Researcher: The target is large ribosomal subunit protein uL5: MKKSELFAKLKDHLQLKNINQAPKVDKIIVSMGIGSLVTRKGHKDFEEFEKNLIRITGQKPVLVKSKKAISNFKLREGMPVMLKVTLRGARAYDFLDRFAKMVLPRIRDFSGISKKNFDPKGNLNLGLQNYNIFPELGVDDVNLPMGLQITVVSTAGTPDASQALLQEIGFIFK

The starting binder is: DPDEQEANYYRGQFIIKFQIYQDAEGTEDGEIAKQSLIDAAEAFLEVVDSEEEKQNIREFLEELQ

The predicted pose of the binder on its target:
């Protein structure tokens, strides 16, 4: 969705005076927490998850290693803990369109996103318990169910402005 | 097993929020990241069955706060 289109649709609701005040999506962060597979099950190979994240985002994930230990959870410095994909620009908007129209409706009993999922700056944080709901993944592609976190970072600055932005993209709120 | 899958999801969310807090600590976003981590740890506590893990989460919350 173009900035000019967002400005026209949001101008009166958000009292925008010029196109540069229109909120936009800055980036999407797709995160998979894999640290428990390492500490609890001794997993050393994340190929399935990397391939699947490429399928759903079009981009290779980065393997994030822990900077600090959590002794109570046997998590050591340097241990693989997360796979992360950051989407920007057209890829971010294309992902959000598919996510809102094709992924979220597949969530069991989905009735809209809670406003509690916004942080004070208007960034949206959604947890998915099983990433198998992505249509890019076939039945045989997901052998180990994993959760994802989807973070939408925008220039909205407030939850109300971010909700207005995401509603124009196609998100449904409670 | 659905209960194990649910626990693994919340364990994953806790780890993600811990990583985010490590990066944000000492910045203007640190308090927001800390609260998200607390919320994730409390949600994780509600779904684990292991008394060892429950105690580990409680000790983590005490040390964090």
């Amino acid at each position: 969705m173009k900035k000019s289109e967002l400005f026209a649709k949001l101008k009166d609701h958000l009292q925008l005076k010029n196109i540069n005040q229109a909120p936009k999506v800055d980036k999407i962060i797709v995160s998979m927490g894999i640290g428990s597979l390492v500490t609890r099950k001794g997993h050393k190979d994340f190929e399935e998850f990397e391939k699947n994240l490429i399928r759903i985002t079009g981009q290779k994930p980065v393997l994030v290693k822990s900077k600090k230990a959590i002794s109570n959870f046997k998590l050591r410095e340097g241990m693989p803990v997360m796979l992360k994909v950051t989407l920007r620009g057209a890829r971010a908007y294309d992902f959000l369109d598919r996510f809102a129209k094709m992924v979220l409706p597949r969530i069991r009993d989905f009735s809209g996103i809670s406003k509690k999922n916004f942080d004070p700056k208007g960034n949206l944080n959604l947890g998915l318990q099983n990433y198998n709901i992505f249509p890019e993944l076939g039945v045989d592609d997901v052998n180990l169910p994993m959760g994802l976190q989807i973070t939408v970072v925008s220039t909205a600055g407030t939850p109300d402005a971010s909700q207005a932005l995401l509603q124009e993209i196609g998100f449904i709120f409670k | 097993d659905p209960d194990e899958q649910e626990a693994n999801y919340y364990r994953g969310q806790f780890i993600i929020k811990f990583q985010i807090y490590q990066d944000a600590e000492g910045t203007e976003d640190g308090e927001i990241a800390k609260q998200s981590l607390i919320d994730a740890a409390e949600a994780f506590l509600e779904v684990v069955d292991s008394e060892e893990e429950k105690q580990n989460i409680r000790e983590f919350l005490e040390e964090l706060q």

Modeller: All structures and binding outcomes here are computed, not measured.

Researcher: What does the binder edit D23V do in the first round?

Modeller: It is predicted to be very harmful. Binder Asp23 forms a salt bridge with target Lys67, which uncharged valine cannot do. Losing that pairing is a plausible cause, though the variant cannot be placed reliably on the target. The starting design remains the baseline.

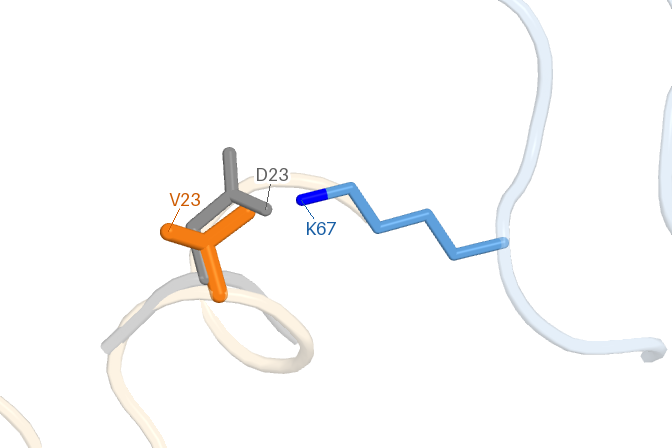
D23V is overlaid on the earlier pose near target Lys67, with the old side chain gray, the new one orange and the target blue. In every panel, a dashed line is a polar contact in that particular model; the text goes by what most predictions agree on, which may be fewer bonds.

Researcher: And F44Y, in helix 2?

Modeller: That is predicted to be harmless, with no real gain. Either ring only grazes target Phe73, and the added hydroxyl finds no target partner here. The baseline stays.

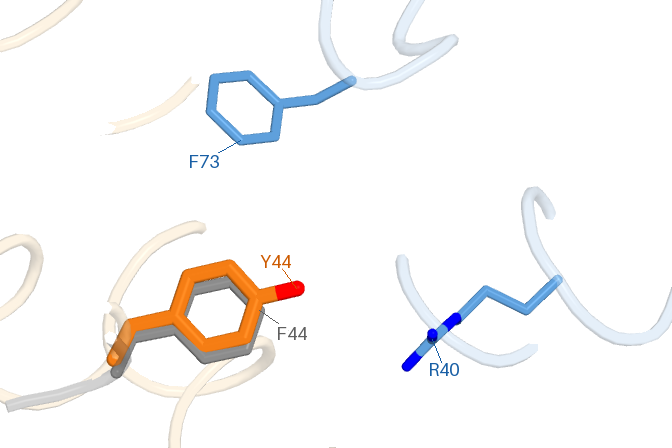
F44Y is shown with target Arg40 and Phe73.

Researcher: What about D29L, in the same helix?

Modeller: It is predicted to destabilize the complex and is dropped. Binder Asp29 pairs with target Lys121, and leucine removes the charge that probably makes this position useful. The variant's pose is too uncertain to describe.

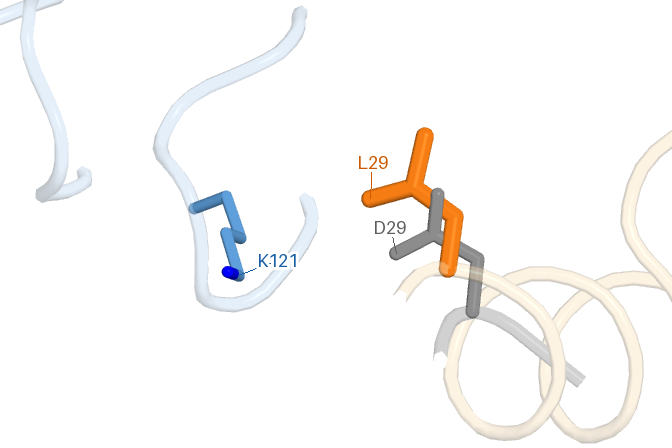
D29L is shown with target Lys121.

Researcher: How does Q19V, in helix 1, fare?

Modeller: It is predicted to stabilize the complex greatly and becomes the baseline. Binder Gln19 lies against target Val64, whereas valine meets target Val81 and Met82. A compact nonpolar side chain seems to suit that hydrophobic patch. Nearby, binder Gln22 trades a hydrogen bond to the target's Lys68 backbone for one to Ser66.

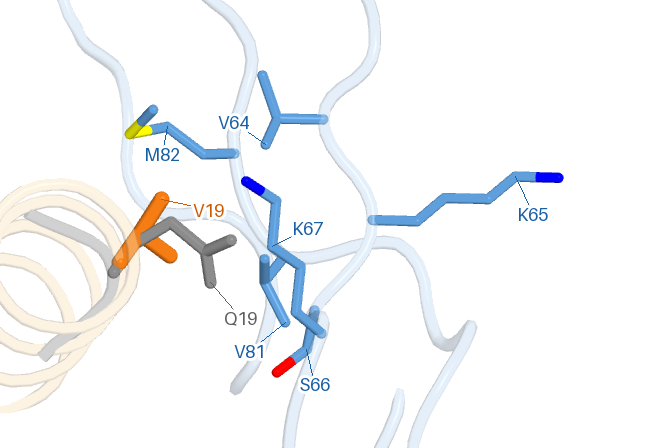
Q19V is shown with target residues including Val64, Val81 and Met82.

Researcher: What happens with F14L+N56D?

Modeller: The pair is predicted to be harmless, leaving the baseline unchanged. In helix 1, binder Leu14 keeps phenylalanine's contact with target Phe73 but loses Ile70. In helix 3, binder Asp56 gives up target Phe73 and a hydrogen bond to the Asn72 backbone, but gains a salt bridge with Lys74. The changes may offset each other.

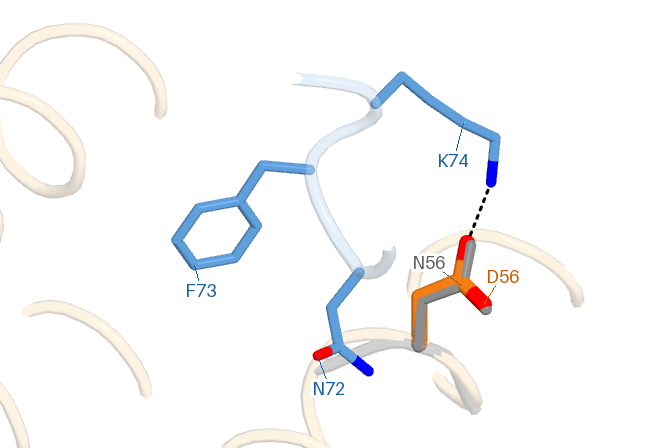
N56D is shown with target Asn72, Phe73 and Lys74.

Researcher: And F14S+E28Y?

Modeller: Together they are predicted to be very harmful, and neither is kept. Binder Ser14 still touches target Phe73 but not Ile70. In the binder's loop, Tyr28 rests against target Lys121, where glutamate makes a salt bridge. Lost nonpolar bulk, lost charge or both could be responsible.

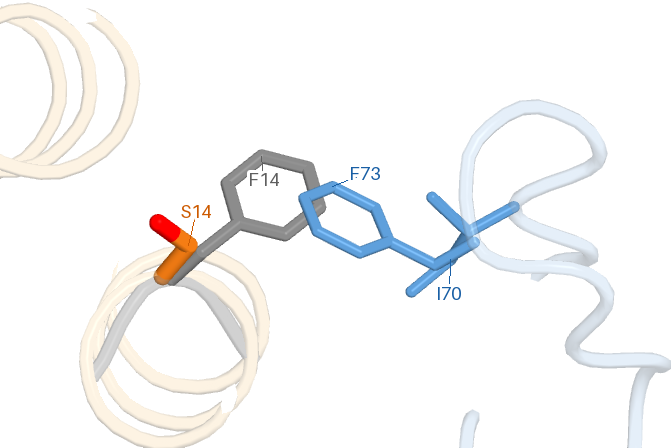
F14S is shown with target Ile70 and Phe73.

Researcher: What about F14I alone?

Modeller: It is predicted to be harmless, and the baseline keeps Phe14. Isoleucine holds target Phe73 and loses Ile70, while binder Phe60 picks up target Asn72 and Phe73. This position apparently needs neither an aromatic ring nor the Ile70 contact.

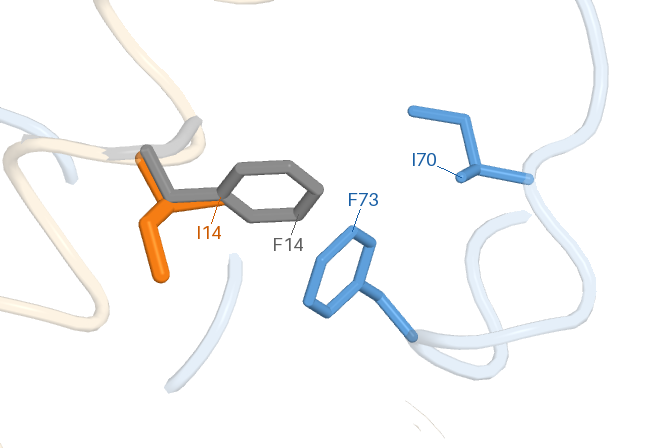
F14I is shown with target Ile70 and Phe73.

Researcher: The next round is V19Q+E42R.

Modeller: That is predicted to destabilize the complex, so it is set aside. Binder Gln19 retains target Val81 but loses Met82, and binder Gln22 loses its hydrogen bonds to target Ser66 and the Lys67 backbone. Position 42, in helix 2, has no lasting target contact either way. Given the earlier Q19V result, the reversal is the likelier cause.

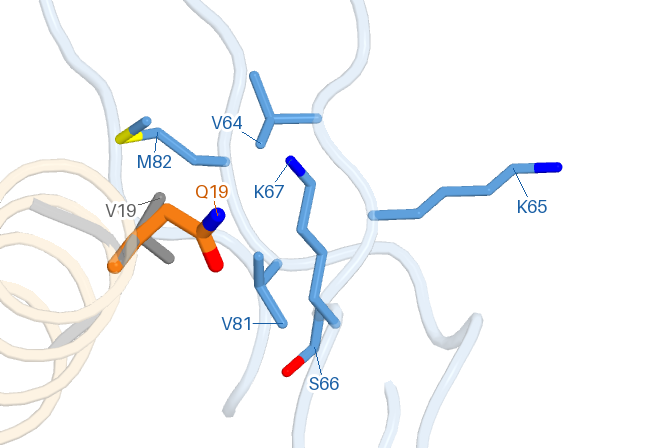
V19Q is shown with target residues including Ser66, Val81 and Met82.

Researcher: What does F60N do in helix 3?

Modeller: It is predicted to be harmful, so binder Phe60 stays. Its ring lies against target Ile70, whereas asparagine hydrogen-bonds to the target's Ser71 backbone. The polar contact apparently does not repay the lost hydrophobic packing.

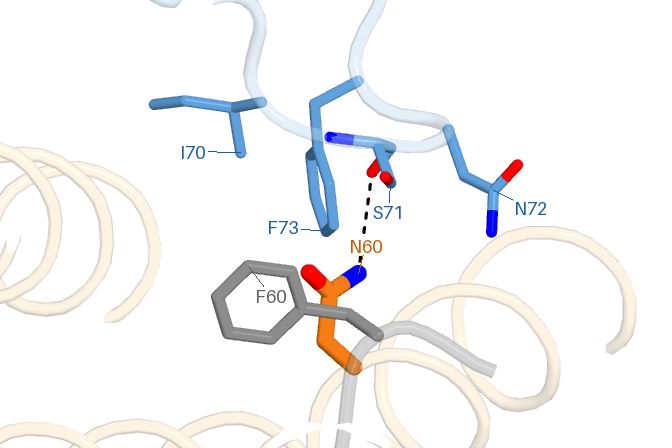
F60N is shown with target Ile70, Ser71, Asn72 and Phe73.

Researcher: And I15L+F18W, both in helix 1?

Modeller: This pair is predicted to be helpful and joins the baseline. Binder residue 15 moves from target Val81 to Gly35. Binder Trp18 keeps target Ile70, exchanges Leu75 for Lys68, and hydrogen-bonds to Ser66 and the Lys68 backbone. Tryptophan's ring NH offers a donor that phenylalanine lacks, but neither edit can be credited alone.

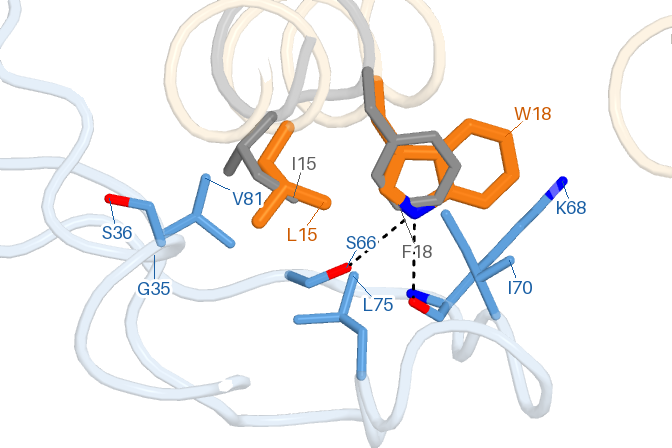
I15L+F18W is shown with target residues including Gly35, Ser66, Lys68 and Ile70.

Researcher: How about F14W+D23Y?

Modeller: They are predicted to destabilize the complex severely, and the baseline stands. Binder Trp14 keeps target Ile70 and Phe73. Binder Tyr23 touches target Val64 and Lys67 and hydrogen-bonds to the Lys65 backbone, but the salt bridge is gone. That echoes D23V, although the larger ring at 14 or the loss of binder Trp18's hydrogen bonds may contribute.

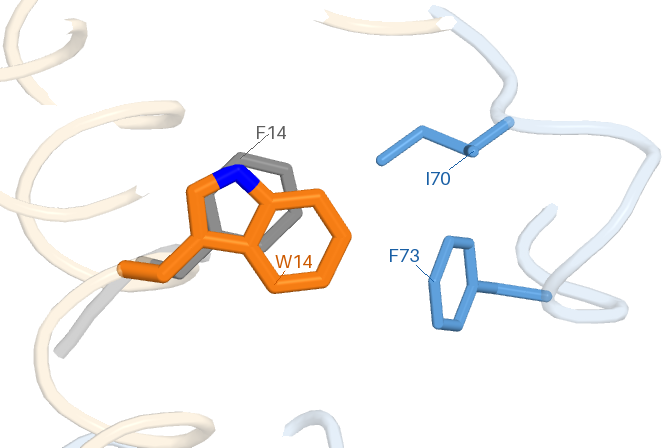
F14W is shown with target Ile70 and Phe73.

Researcher: What comes of I16L+I57V?

Modeller: The combination is predicted to be very harmful and is discarded. In helix 1, binder Ile16 sits on target strand residues Ser31, Gly33 and Met82, which leucine only brushes. In helix 3, the shorter Val57 loses target Phe73. The pose shifts, and binder Gln5 loses target Pro145 while binder Tyr9 loses Gly127 and Leu128. Both edits preserve hydrophobicity, so shape probably matters at one or both sites.

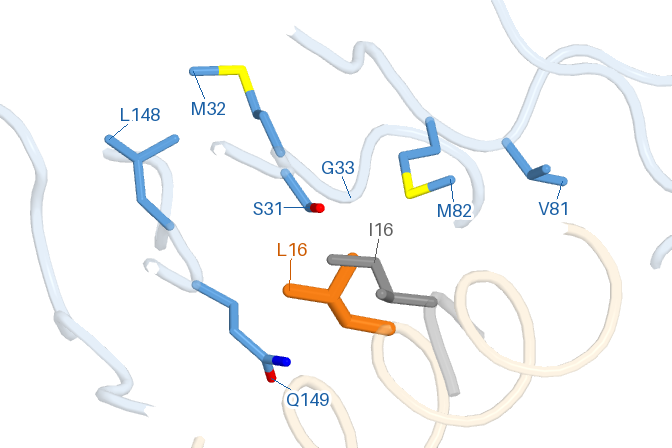
I16L is shown with target residues including Ser31, Gly33 and Met82.

Researcher: And W18S+D23E?

Modeller: That pair is predicted to be harmful and is not carried forward. Binder Ser18 loses tryptophan's hydrogen bonds and scarcely reaches target Ile70. Binder Glu23 stays negative but loses the salt bridge to target Lys67, perhaps because its extra length misplaces the charge. Either loss could matter.

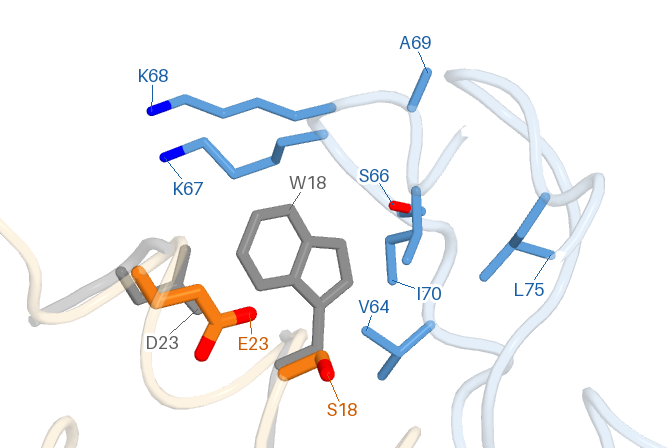
W18S+D23E is shown with target residues including Ser66, Lys67, Lys68 and Ile70.

Researcher: What about W18F+F44Y?

Modeller: These edits are predicted to stabilize the complex, and both enter the baseline. Binder Phe18 gives up the hydrogen bonds but lies against target Lys68, Ile70 and Leu75. Binder Tyr44 now hydrogen-bonds to target Arg40 and sits more fully against Phe73. Binder Glu4 also gains a salt bridge to target Lys41, and binder Arg11 gains hydrogen bonds. F44Y alone makes little difference in the starting design, so its value may depend on context, or the gain may come from W18F.

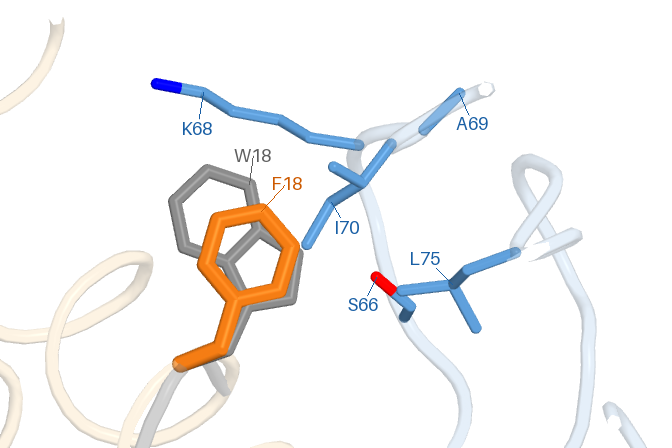
W18F is shown with target residues including Lys68, Ile70 and Leu75.

Researcher: How does E4L+R11S, early in helix 1, turn out?

Modeller: It is predicted to destabilize the complex greatly, so the baseline holds. Binder Leu4 cannot form the salt bridge to target Lys41. Binder Arg11, despite the like charge of target Arg40, contacts that residue, Ser36 and Phe73, and hydrogen-bonds to Thr39 and the Phe73 backbone. Serine merely skims target Ser36. Both charge and reach are lost, and their effects cannot be separated.

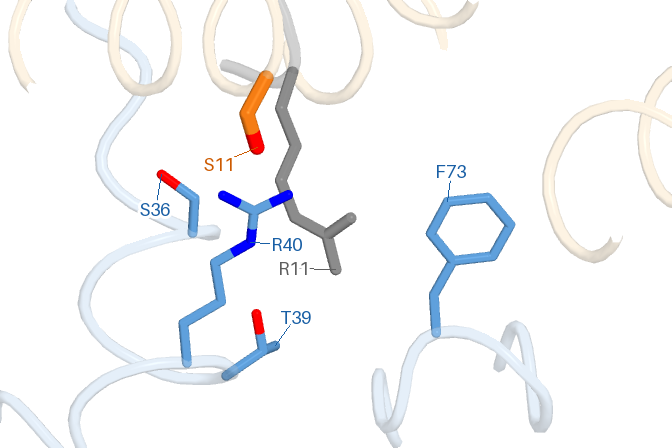
R11S is shown with target Ser36, Thr39, Arg40 and Phe73.

Researcher: And S36Q, in the binder's helix 2?

Modeller: It is predicted to be harmless but is not adopted. The serine has no persistent target contact, and glutamine only just reaches target Asp119 and Asn125, probably too lightly to matter.

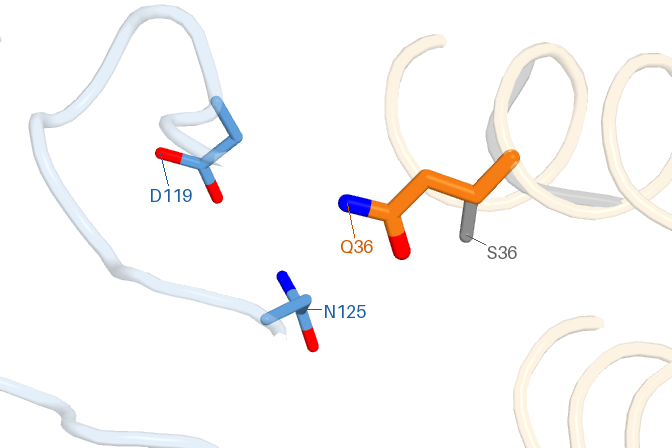
S36Q is shown with target Asp119 and Asn125.

Researcher: What does Q5E+F18T do?

Modeller: This helix 1 pair is predicted to be harmful and is dropped. Binder Glu5 touches target Pro145 just as glutamine does. Binder Thr18 keeps target Ile70 but loses Lys68 and Leu75, and binder Glu53 loses its salt bridge with target Arg40. The missing ring is a plausible cause, though the new charge could contribute.

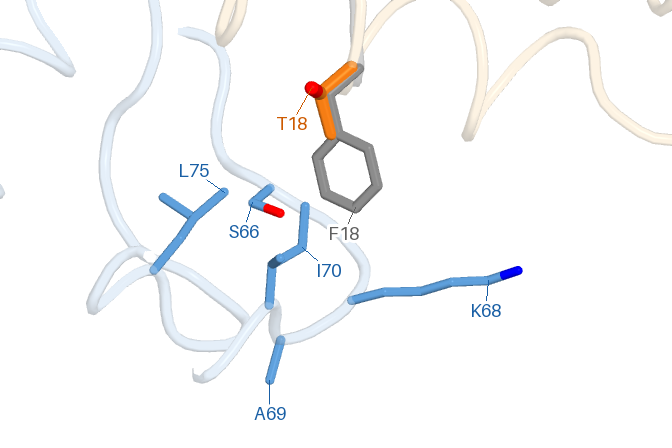
F18T is shown with target residues including Lys68, Ile70 and Leu75.

Researcher: Which design is best overall?

Modeller: The one carrying I15L+Q19V+F44Y, predicted to form a far more stable complex than the start: DPDEQEANYYRGQFLIKFVIYQDAEGTEDGEIAKQSLIDAAEAYLEVVDSEEEKQNIREFLEELQ

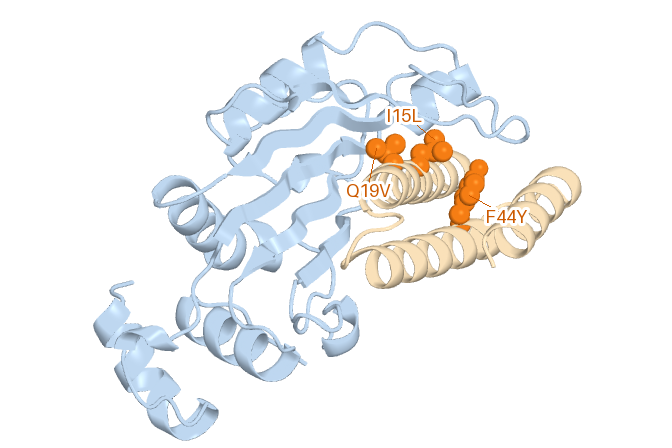
The whole final complex shows the target in pale blue and the binder in pale orange, with the I15L+Q19V+F44Y side chains as orange spheres.

Researcher: So what does this target want from a binder?

Modeller: The predictions favor a closely fitted nonpolar face on helix 1. Binder Leu15 meets target Gly35, Ile16 meets target Ser31, Gly33 and Met82, and Val19 meets target Ser66 and Val81. Valine over glutamine at 19 is the only gain traced to a single edit.

They also favor covering target Ile70 and Phe73 with binder Phe14, Phe18, Tyr44, Ile57 and Phe60. Position 14 accepts leucine or isoleucine, while the better designs keep an aromatic ring at 18.

Around that core, they favor acidic side chains facing the target's lysines, most clearly binder Asp23 with target Lys67 and binder Asp29 with target Lys121. Support for binder Glu4, Glu28 and the long, hydrogen-bonding Arg11 comes only from paired edits.

The predictions argue against replacing those acids with hydrophobic residues or putting asparagine at 60. Less directly, they warn against small polar residues at 14 or 18, and against assuming that conservative swaps at 16, 23 or 57 preserve the fit.